Side-chain swaps in an antibody Fv against L-serine dehydratase

The target is L-serine dehydratase from Bacillota: MREYSVFDILGPIMIGPSSSHTAGAARLGKEARNIVGDDFKAIKFYLHGSFAETYKGHGTDRALVAGALGMEPDDEKLRDALNIAKEKGIDIEFIPTDLGEDKHPNTVKMIFTKNDGSEVEVLGSSIGGGNIQIL

The starting Fv, numbered sequentially along each chain, is: VH: QVQLVQSGAEVKKPGSSVKVSCKASGGNPRRYDTHWVRQAPGQGLEWMGGIDGYNGKADYNQRFKGRVTITADESTSTAYMELSSLRSEDTAVYYCAREDDLDEIEYTIAYWGQGTLVTVSS VL: DIVMTQTPLSLSVTPGQPASISCRSSQSLQYDDKPANLHWYLQKPGQSPQLLIYFVSNRASGVPDRFSGSGSGTDFTLKISRVEAEDVGVYYCMQEVFRRLTFGQGTKLEIK

The two are predicted to dock like this:
């Protein structure tokens, strides 16, 4: 199991979503990409707590996918991330779930299906101010 | 500029079905949810269900489960709502409503169709 | 199921005077550092609803600054600092949780 650093990011300059809820989600997706590599064909996002209740309205869905596609949180293309994923043939699914009472309400489990069919799991939380924690 | 244009008014008999269309001009249909909301005479707004433009998956208000079917045709940017087993209390104006995902705005319902009056009477 | 309760259900206001409409949810809509998915719509007589305020306090395009929204948790308020004749209609609050929508009962605003 690999250990990860938690990165603190000084307030991002954002086009579109500016809150830690979306900036943190984009960083979670990007850090998951750094762990998994870029050779995947599907991602399942298992959303917990606040993420599960509000992901569409708060733009968390687009932010997570944008990060997984390698975008920075301030990328103008962030709002189109789902359509970009579809154009690249990457299957995306969001699944509201309960990951336990001990998890931060902004927690997501991301399951990447690699091109060879193997799966890689990344679990992380957006803990405020755009900061993330890989668990 | 986004416009939602709905099919025209209908008069239906109890026990029949009605299918209302909602054509969107502008936007990418894979980027937004489309919702159906009805309003009985003198009453408030009641959510019936919605459809995810990205994957075509619909979700419904339990009050209408089994009687309502919501679909979308991506190629024509048109959503449909079909209500079956009509009753007189289904007499209402039926609205389609669509998200706005413009820059620097979080997603919410911003555009409404003109409404379709469905009258259910013997 | 979340229930949204508006008060008052009817409001009669002298032109130029303020108005205030309350919306209460049956569950907390508090989400750390995010605004509630709580919005306000105006339905003018004979028209479709139109977005007025989104995410508690943001005015939609073209909405005059005499309209303002506030609140958190379970209690939300729409205020009109100076009511004008064009403000007549029915005001609805609406919330979204799990991509499902719930409307308040509506508040009819009239000019006296």
């Amino acid at each position: 199991m690999r250990e990860y650093s938690v990165f603190d990011i000084l307030g991002p300059i954002m086009i579109g979503p500016s809150s830690s809820h979306t900036a943190g989600a984009a960083r979670l997706g990007k850090e998951a990409r750094n762990i998994v590599g870029d050779d995947f064909k599907a991602i399942k996002f298992y959303l917990h707590g606040s993420f599960a209740e509000t992901y569409k309205g708060h733009g968390t869905d687009r932010a997570l996918v944008a990060g997984a596609l390698g975008m920075e949180p301030d990328d103008e293309k962030l709002r189109d991330a789902l359509n970009i994923a579809k154009e690249k043939g990457i299957d995306i699914e969001f699944i509201p779930t309960d990951l336990g009472e001990d998890k931060h309400p902004n927690t997501v489990k991301m399951i990447f299906t690699k091109n060879d069919g193997s799966e890689v799991e990344v679990l992380g939380s957006s803990i405020g101010g755009g900061n993330i924690q890989i668990l | 500029q986004v416009q939602l244009v709905q099919s025209g008014a209908e008069v239906k008999k109890p026990g029949s079905s009605v299918k209302v269309s909602c054509k969107a001009s502008g936007g990418n249909p894979r980027r937004y949810d489309t919702h159906w909301v009805r309003q009985a005479p003198g009453q408030g707004l009641e959510w019936m269900g919605g459809i995810d433009g990205y994957n075509g998956k619909a979700d419904y208000n339990q009050r209408f489960k089994g009687r309502v079917t919501i679909t979308a045709d991506e190629s024509t940017s048109t959503a449909y709502m079909e209500l079956s087993s009509l009753r007189s209390e289904d007499t209402a104006v039926y609205y389609c409503a669509r998200e706005d995902d413009l820059d620097e705005i979080e997603y919410t319902i911003a555009y409404w169709g003109q409404g379709t009056l469905v009258t259910v009477s013997s | 199921d979340i229930v949204m309760t508006q008060t008052p259900l009817s409001l009669s206001v002298t032109p130029g005077q303020p108005a205030s409409i309350s919306c209460r949810s049956s569950q907390s809509l508090q989400y750390d550092d995010k605004p509630a998915n709580l919005h306000w719509y105006l339905q003018k007589p004979g028209q479709s609803p139109q977005l007025l305020i989104y995410f508690v306090s943001n005015r939609a395009s073209g909405v005059p600054d005499r309209f303002s929204g506030s609140g958190s948790g379970t209690d939300f308020t729409l205020k009109i600092s100076r009511v004008e004749a064009e403000d007549v209609g029915v005001y609805y609050c609406m919330q979204e949780v799990f991509r499902r929508l719930t409307f308040g009962q509506g508040t009819k605003l009239e000019i006296k």

Every structure and every verdict on binding here comes from prediction, not measurement.

1. With VL V97H, interaction with the target is predicted to be strongly disfavoured. In the starting design, VL Val97 of CDR-L3 rests against target Glu53. The larger, polar histidine leaves the Fv without a reliable placement, so there are no new contacts to explain the loss. The starting design remains the running best.

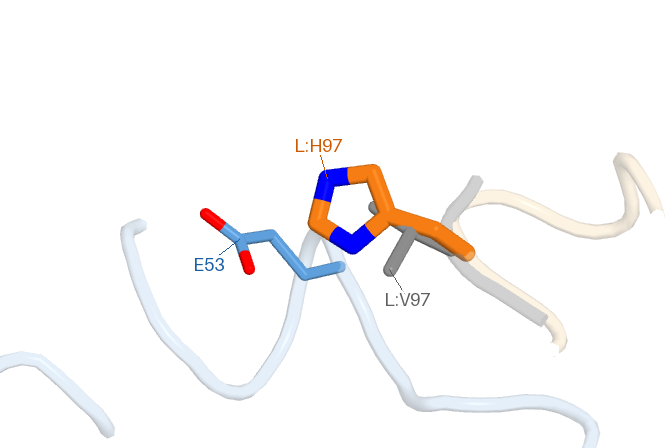
VL V97H is overlaid on the earlier pose beside target Glu53, with the old side chain gray, the new one orange and the target's residues blue. Each close-up shows one of several predicted models, with close polar atoms joined by dashes; the text goes by what most predictions agree on, which may be fewer bonds.

2. After VH D101E+E104F+I105L, predicted affinity rises sharply. All three swaps lie in CDR-H3. Position 101 trades a salt bridge with target Arg62 for one with Arg79. VH Phe104 lies against target Glu76 and Arg79, where the glutamate only grazed Gly16. VH Leu105, replacing an isoleucine with no lasting contact, nestles among target Thr22, Arg62, Leu78 and Arg79 and forms a backbone hydrogen bond with Gly59. Added nonpolar burial probably helps, though no swap can be credited separately. This mutant becomes the running best.

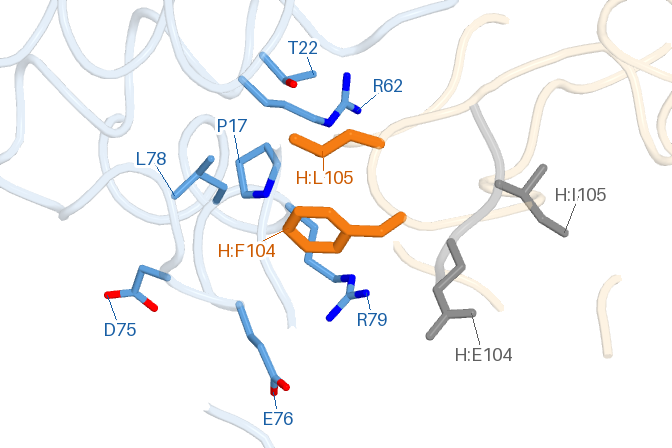
VH I105L and E104F appear near target Thr22, Arg62, Glu76, Leu78 and Arg79, with the old binder overlaid on the new pose.

3. Swap in VL F98K+R99D and the Fv ends up a weaker predicted binder. In CDR-L3, VL Lys98 keeps the backbone hydrogen bond to target Glu53 and adds a salt bridge, but lacks the phenylalanine's contacts with Ala52 and Pro96. VL Asp99 replaces a like-charge approach to target Lys56 with a salt bridge, but gives up Tyr55. Meanwhile VH Asp52 gains a bridge to that lysine and VH Glu99 loses one. Better charge matching apparently fails to repay the lost contacts, and both swaps are dropped.

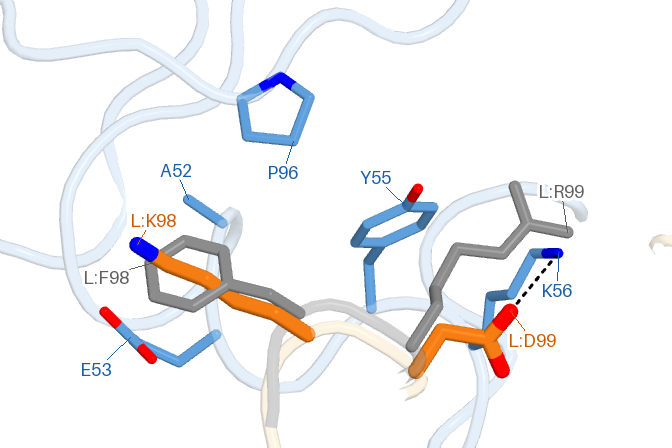
VL F98K+R99D is shown with target Ala52, Glu53, Tyr55, Lys56 and Pro96.

4. Under VH D33L, modelled binding is heavily disfavoured. VH Asp33 of CDR-H1 touches target Lys56, its salt-bridge partner in the starting design. Leucine is similar in shape but offers the lysine no countercharge, which may be why no dependable pose emerges. The aspartate stays.

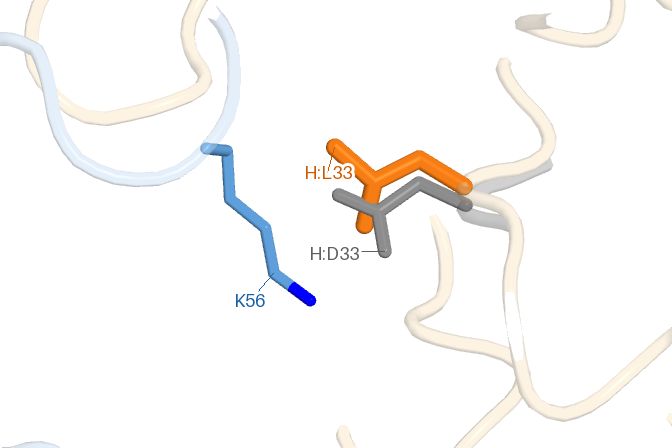
VH D33L is shown beside target Lys56.

5. With VH R31Y, affinity is expected to increase. This CDR-H1 position keeps its backbone hydrogen bond to target Arg62, and the new ring reaches Leu82, Asn83 and Lys86 on a target helix. A neutral aromatic plausibly suits the site because it covers the helix while removing a positive charge from a basic neighbourhood. The swap joins the running best.

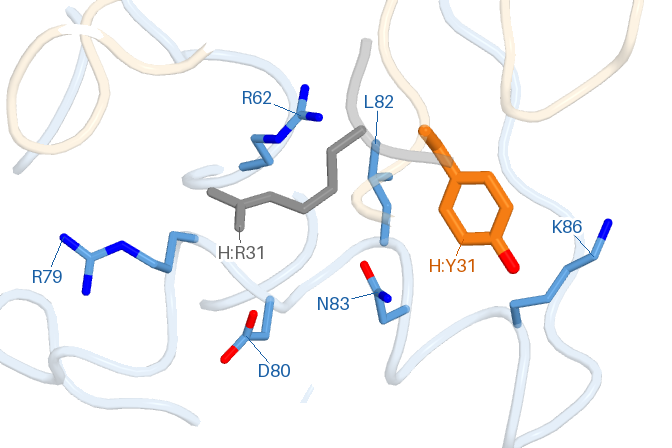
VH R31Y is shown among target Arg62, Arg79, Asp80, Leu82, Asn83 and Lys86.

6. Introduce VL P35L+F98N and the Fv becomes a much weaker binder in the model. VL Pro35 of CDR-L1 only brushes target His58, although its rigidity may shape the loop. VL Phe98 covers target Ala52, Glu53 and Pro96, a patch that a small polar amide would probably cover poorly. The mutant has no trustworthy pose, and the two effects cannot be separated. Neither swap is kept.

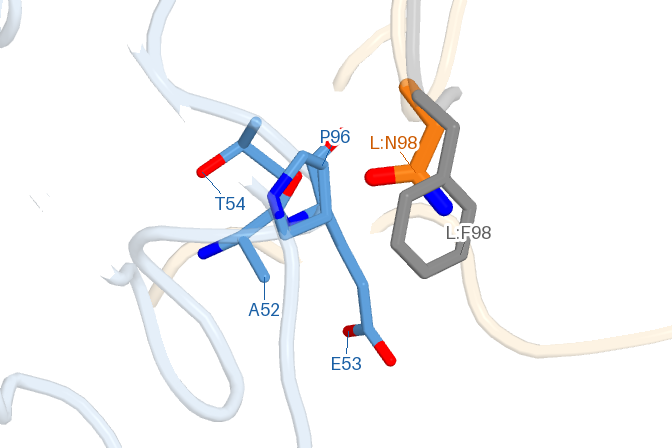
VL F98N is overlaid on the earlier pose near target Ala52, Glu53, Thr54 and Pro96.

7. Under VH L105Y, the computed interaction is strongly disfavoured. Tyrosine still meets target Thr22 and Leu78 and adds Ala63, but loses the leucine's contacts with Arg62 and Arg79. The Fv shifts, and VH Tyr107 loses its hydrogen bond to target Arg62. The site seems ill suited to a long, hydroxyl-tipped ring, and leucine is retained.

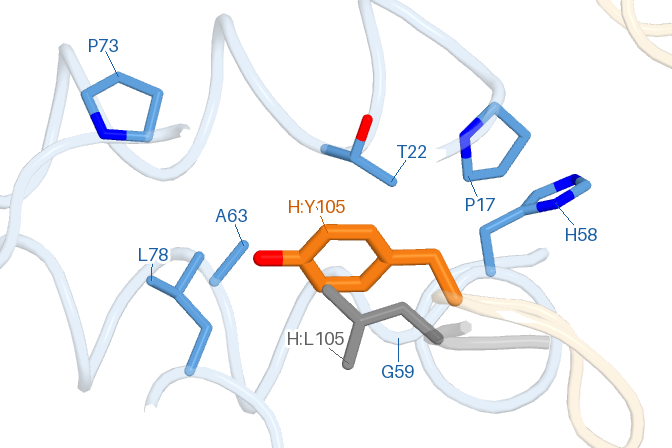
VH L105Y is shown with target residues including Thr22, Gly59, Ala63 and Leu78.

8. With VL F55W, predicted affinity falls steeply. VL Phe55 of CDR-L2 sits against target Gly57 and His58, whereas the tryptophan mutant cannot be placed with confidence. A ring facing glycine lies close to the target's backbone and may have little room to grow. The running best is unchanged.

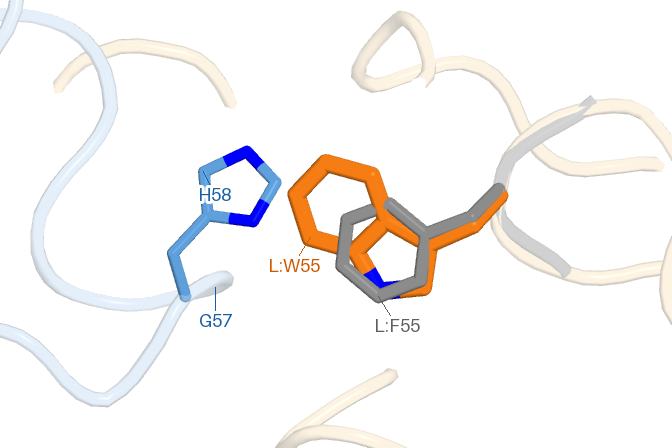
VL F55W is overlaid on the earlier pose beside target Gly57 and His58.

9. Swap in VH E106A + VL F55Y+F98V and the expected result is a far weaker binder. In the running best, VH Glu106 touches target Pro17, while the two VL phenylalanines cover the target patches around Gly57 and Ala52. The mutant yields no convincing pose. Both aromatic positions have featured in earlier losses, but this result cannot be assigned to any one swap, and all are discarded.

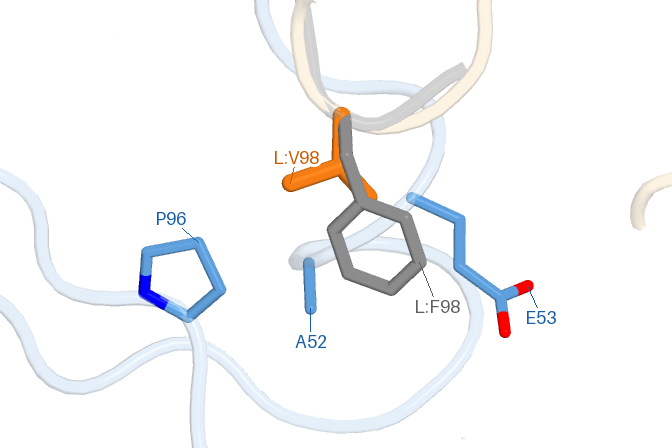
VL F98V is overlaid on the earlier pose near target Ala52, Glu53 and Pro96.

10. Under VH K57R+E99W, interaction is predicted to be disfavoured. VH Lys57 of CDR-H2 forms a salt bridge with target Glu93, but arginine, despite its matching charge, finds no steady partner. VH Trp99 in CDR-H3 still touches target Lys56 but cannot reproduce the glutamate's salt bridge. VH Asp52 picks up that lysine, apparently without making good the losses. Both swaps are set aside.

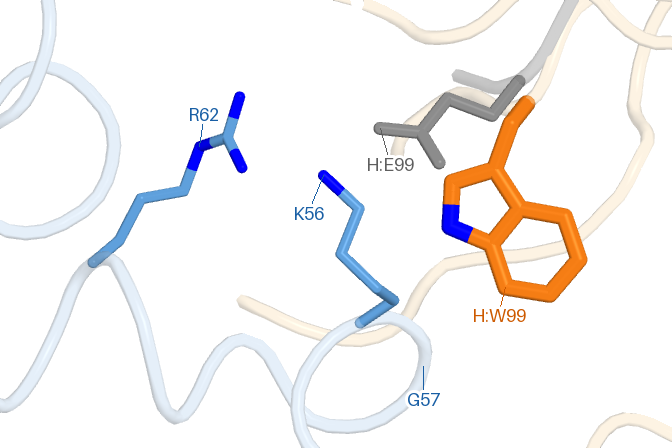
VH E99W is shown with target Lys56, Gly57 and Arg62.

11. When VL V97H is made in the current running best, predicted affinity stays about the same. Histidine preserves the valine's contact with target Glu53 and adds a hydrogen bond to it, while VL Tyr31 loses touch with target Ser50. The contrast with mutant 1 suggests that tolerance of this swap depends on the rest of the interface. It is not carried forward here.

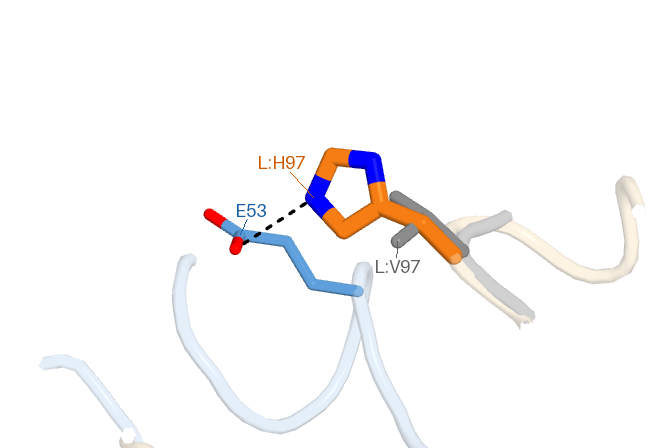
VL V97H is shown next to target Glu53.

12. Introduce VH R30W+F104D and the modelled Fv binds much more weakly. VH Arg30 of CDR-H1 had a salt bridge to target Asp80 and contacts with Arg62 and Arg79, whereas tryptophan meets only Lys86. VH Asp104 forms a salt bridge with target Arg79 in place of the ring's packing across Glu76 and Arg79. As in mutant 3, a new ion pair does not seem to offset what is removed, though either swap could be responsible. Neither is retained.

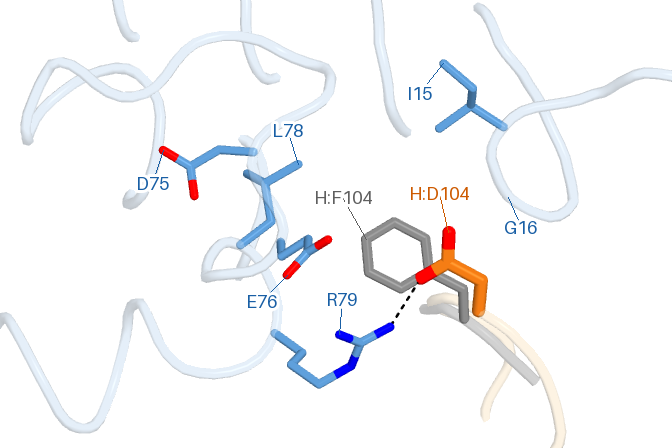
VH F104D is shown near target Gly16, Asp75, Glu76, Leu78 and Arg79.

13. With VH D33S + VL Y31F, predicted binding is greatly disfavoured. Serine hardly reaches target Lys56, so the aspartate's salt bridge disappears. In CDR-L1, VL Phe31 lies against target His21, Thr54 and His58, whereas the tyrosine touched Ser50. The result agrees with mutant 4 in suggesting a need for an acid at VH 33, although the missing tyrosine hydroxyl may also matter. The running best stands.

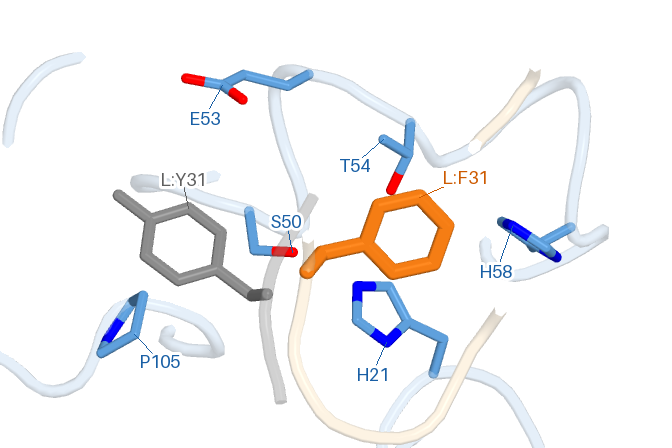
VL Y31F is shown among target His21, Ser50, Glu53, Thr54 and His58.

14. After VH L105Q + VL K34N+P35Q, computed affinity drops sharply. Glutamine puts a polar amide where VH Leu105 fitted beside target Leu78. In CDR-L1, the swaps shorten VL Lys34, which lay along target His21 and His58, and remove the adjacent proline. Any of these could do harm, and without a credible pose the cause remains open. None is adopted.

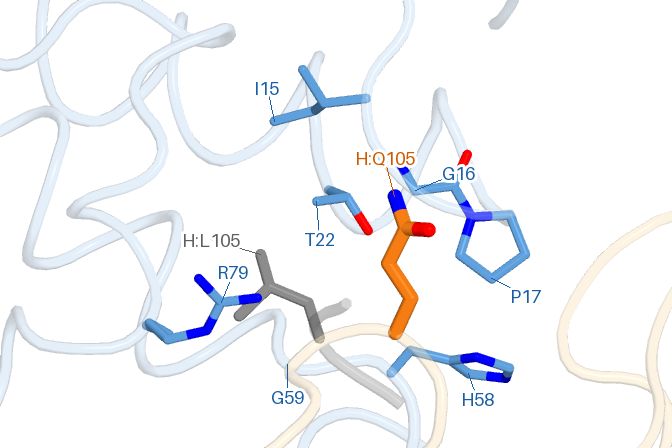
VH L105Q is overlaid on the earlier pose near target Pro17, Thr22, His58, Gly59 and Arg79.

15. Swap in VH E99D+Y107K and the Fv ends up a much weaker predicted binder. Aspartate keeps the charge at VH 99 but loses the bridge to target Lys56, presumably for lack of reach. VH Lys107 retains the backbone hydrogen bond with target Gly57, yet forfeits the ring's cover of Gly57 and Gly59 and its hydrogen bond to Arg62. It also brings a positive charge beside that arginine. Both swaps are rejected.

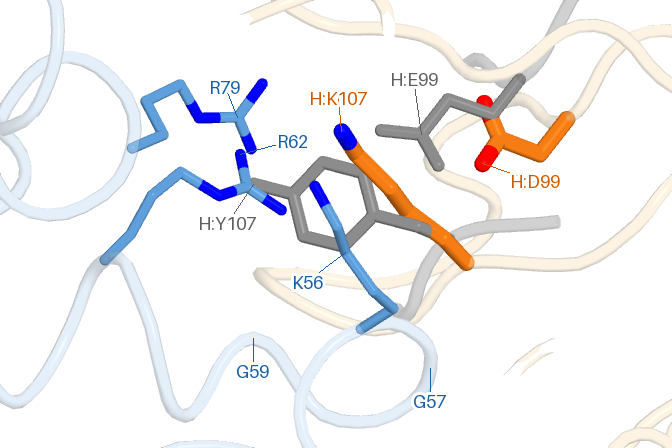
VH E99D+Y107K is shown with target Lys56, Gly57, Gly59, Arg62 and Arg79.

16. Under VH P29Y, the modelled interaction is essentially unaffected. This CDR-H1 residue hydrogen-bonds to target Asn83 through its backbone, whichever side chain it bears. Elsewhere, VH Leu105 gains a backbone hydrogen bond with target Gly59, and VL Asp33 loses its bond to target Ser20. The running best does not change.

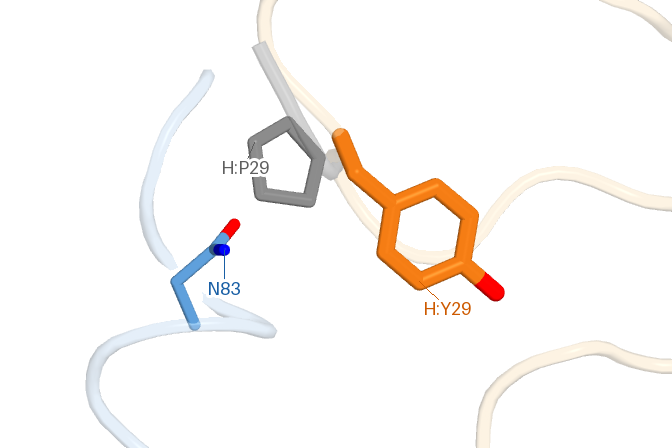
VH P29Y is shown beside target Asn83.

17. With VH P29Y + VL V97H, affinity is predicted to increase. The local contacts repeat those of the separate mutants: VH Tyr29 keeps the backbone bond to target Asn83, and VL His97 adds a hydrogen bond to target Glu53. Further hydrogen bonds appear from VH Tyr54 to the backbone of target Lys86 and from VL Glu96 to that of target Gly57. The interface may settle more closely, but the contacts do not show why two individually neutral swaps help together. Both enter the running best.

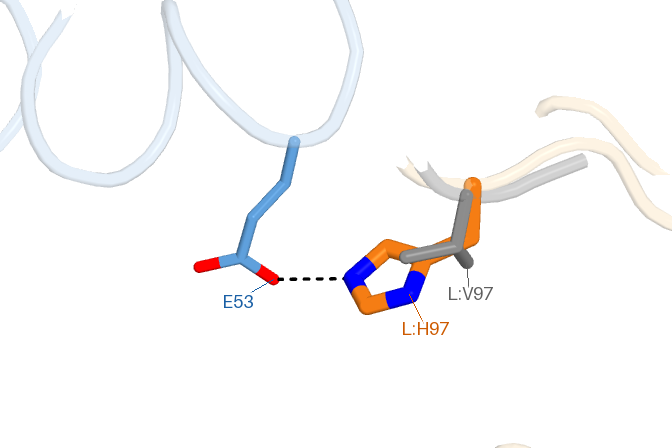
VL V97H is shown against target Glu53.

The best design overall is mutant 17, which carries VH P29Y+R31Y+D101E+E104F+I105L + VL V97H and is predicted to bind far better than the start: VH: QVQLVQSGAEVKKPGSSVKVSCKASGGNYRYYDTHWVRQAPGQGLEWMGGIDGYNGKADYNQRFKGRVTITADESTSTAYMELSSLRSEDTAVYYCAREDELDFLEYTIAYWGQGTLVTVSS VL: DIVMTQTPLSLSVTPGQPASISCRSSQSLQYDDKPANLHWYLQKPGQSPQLLIYFVSNRASGVPDRFSGSGSGTDFTLKISRVEAEDVGVYYCMQEHFRRLTFGQGTKLEIK

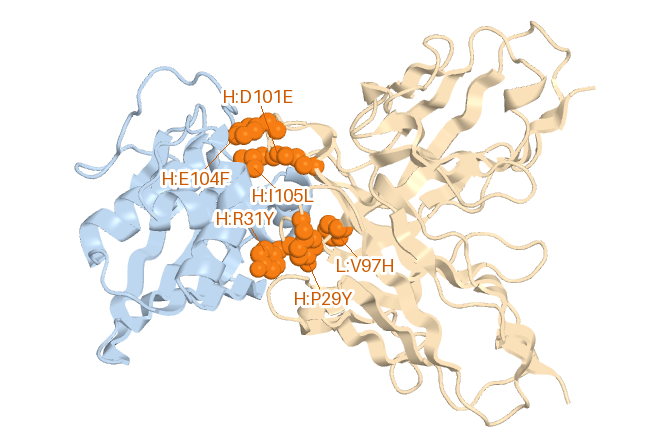
The whole final complex shows the target in pale blue and the Fv in pale orange, with side chains that differ from the start as orange spheres.

The predictions favour a binder that covers the target's Arg62 and its Glu76 to Lys86 stretch with well-fitted nonpolar and aromatic side chains: tyrosine at VH 31, 54 and 107, phenylalanine at VH 104 and leucine at VH 105. Around these they favour charges that reach their partners, with VH Asp33 and Glu99 at target Lys56, VH Glu101 at target Arg79, VH Arg30 at target Asp80 and VH Lys57 at target Glu93. In VL, phenylalanine is preferred at 55, facing target Gly57 and His58, and at 98, facing target Ala52 and Pro96. VH Tyr29 and VL His97 give a predicted gain only as a pair.

Single swaps argue against bulkier rings at VH 105 and VL 55 and against a nonpolar residue at VH 33. Combined swaps argue, less specifically, against shortening VH Glu99, replacing VL Pro35, or exchanging a well-seated aromatic for a charge, even one that makes a new salt bridge.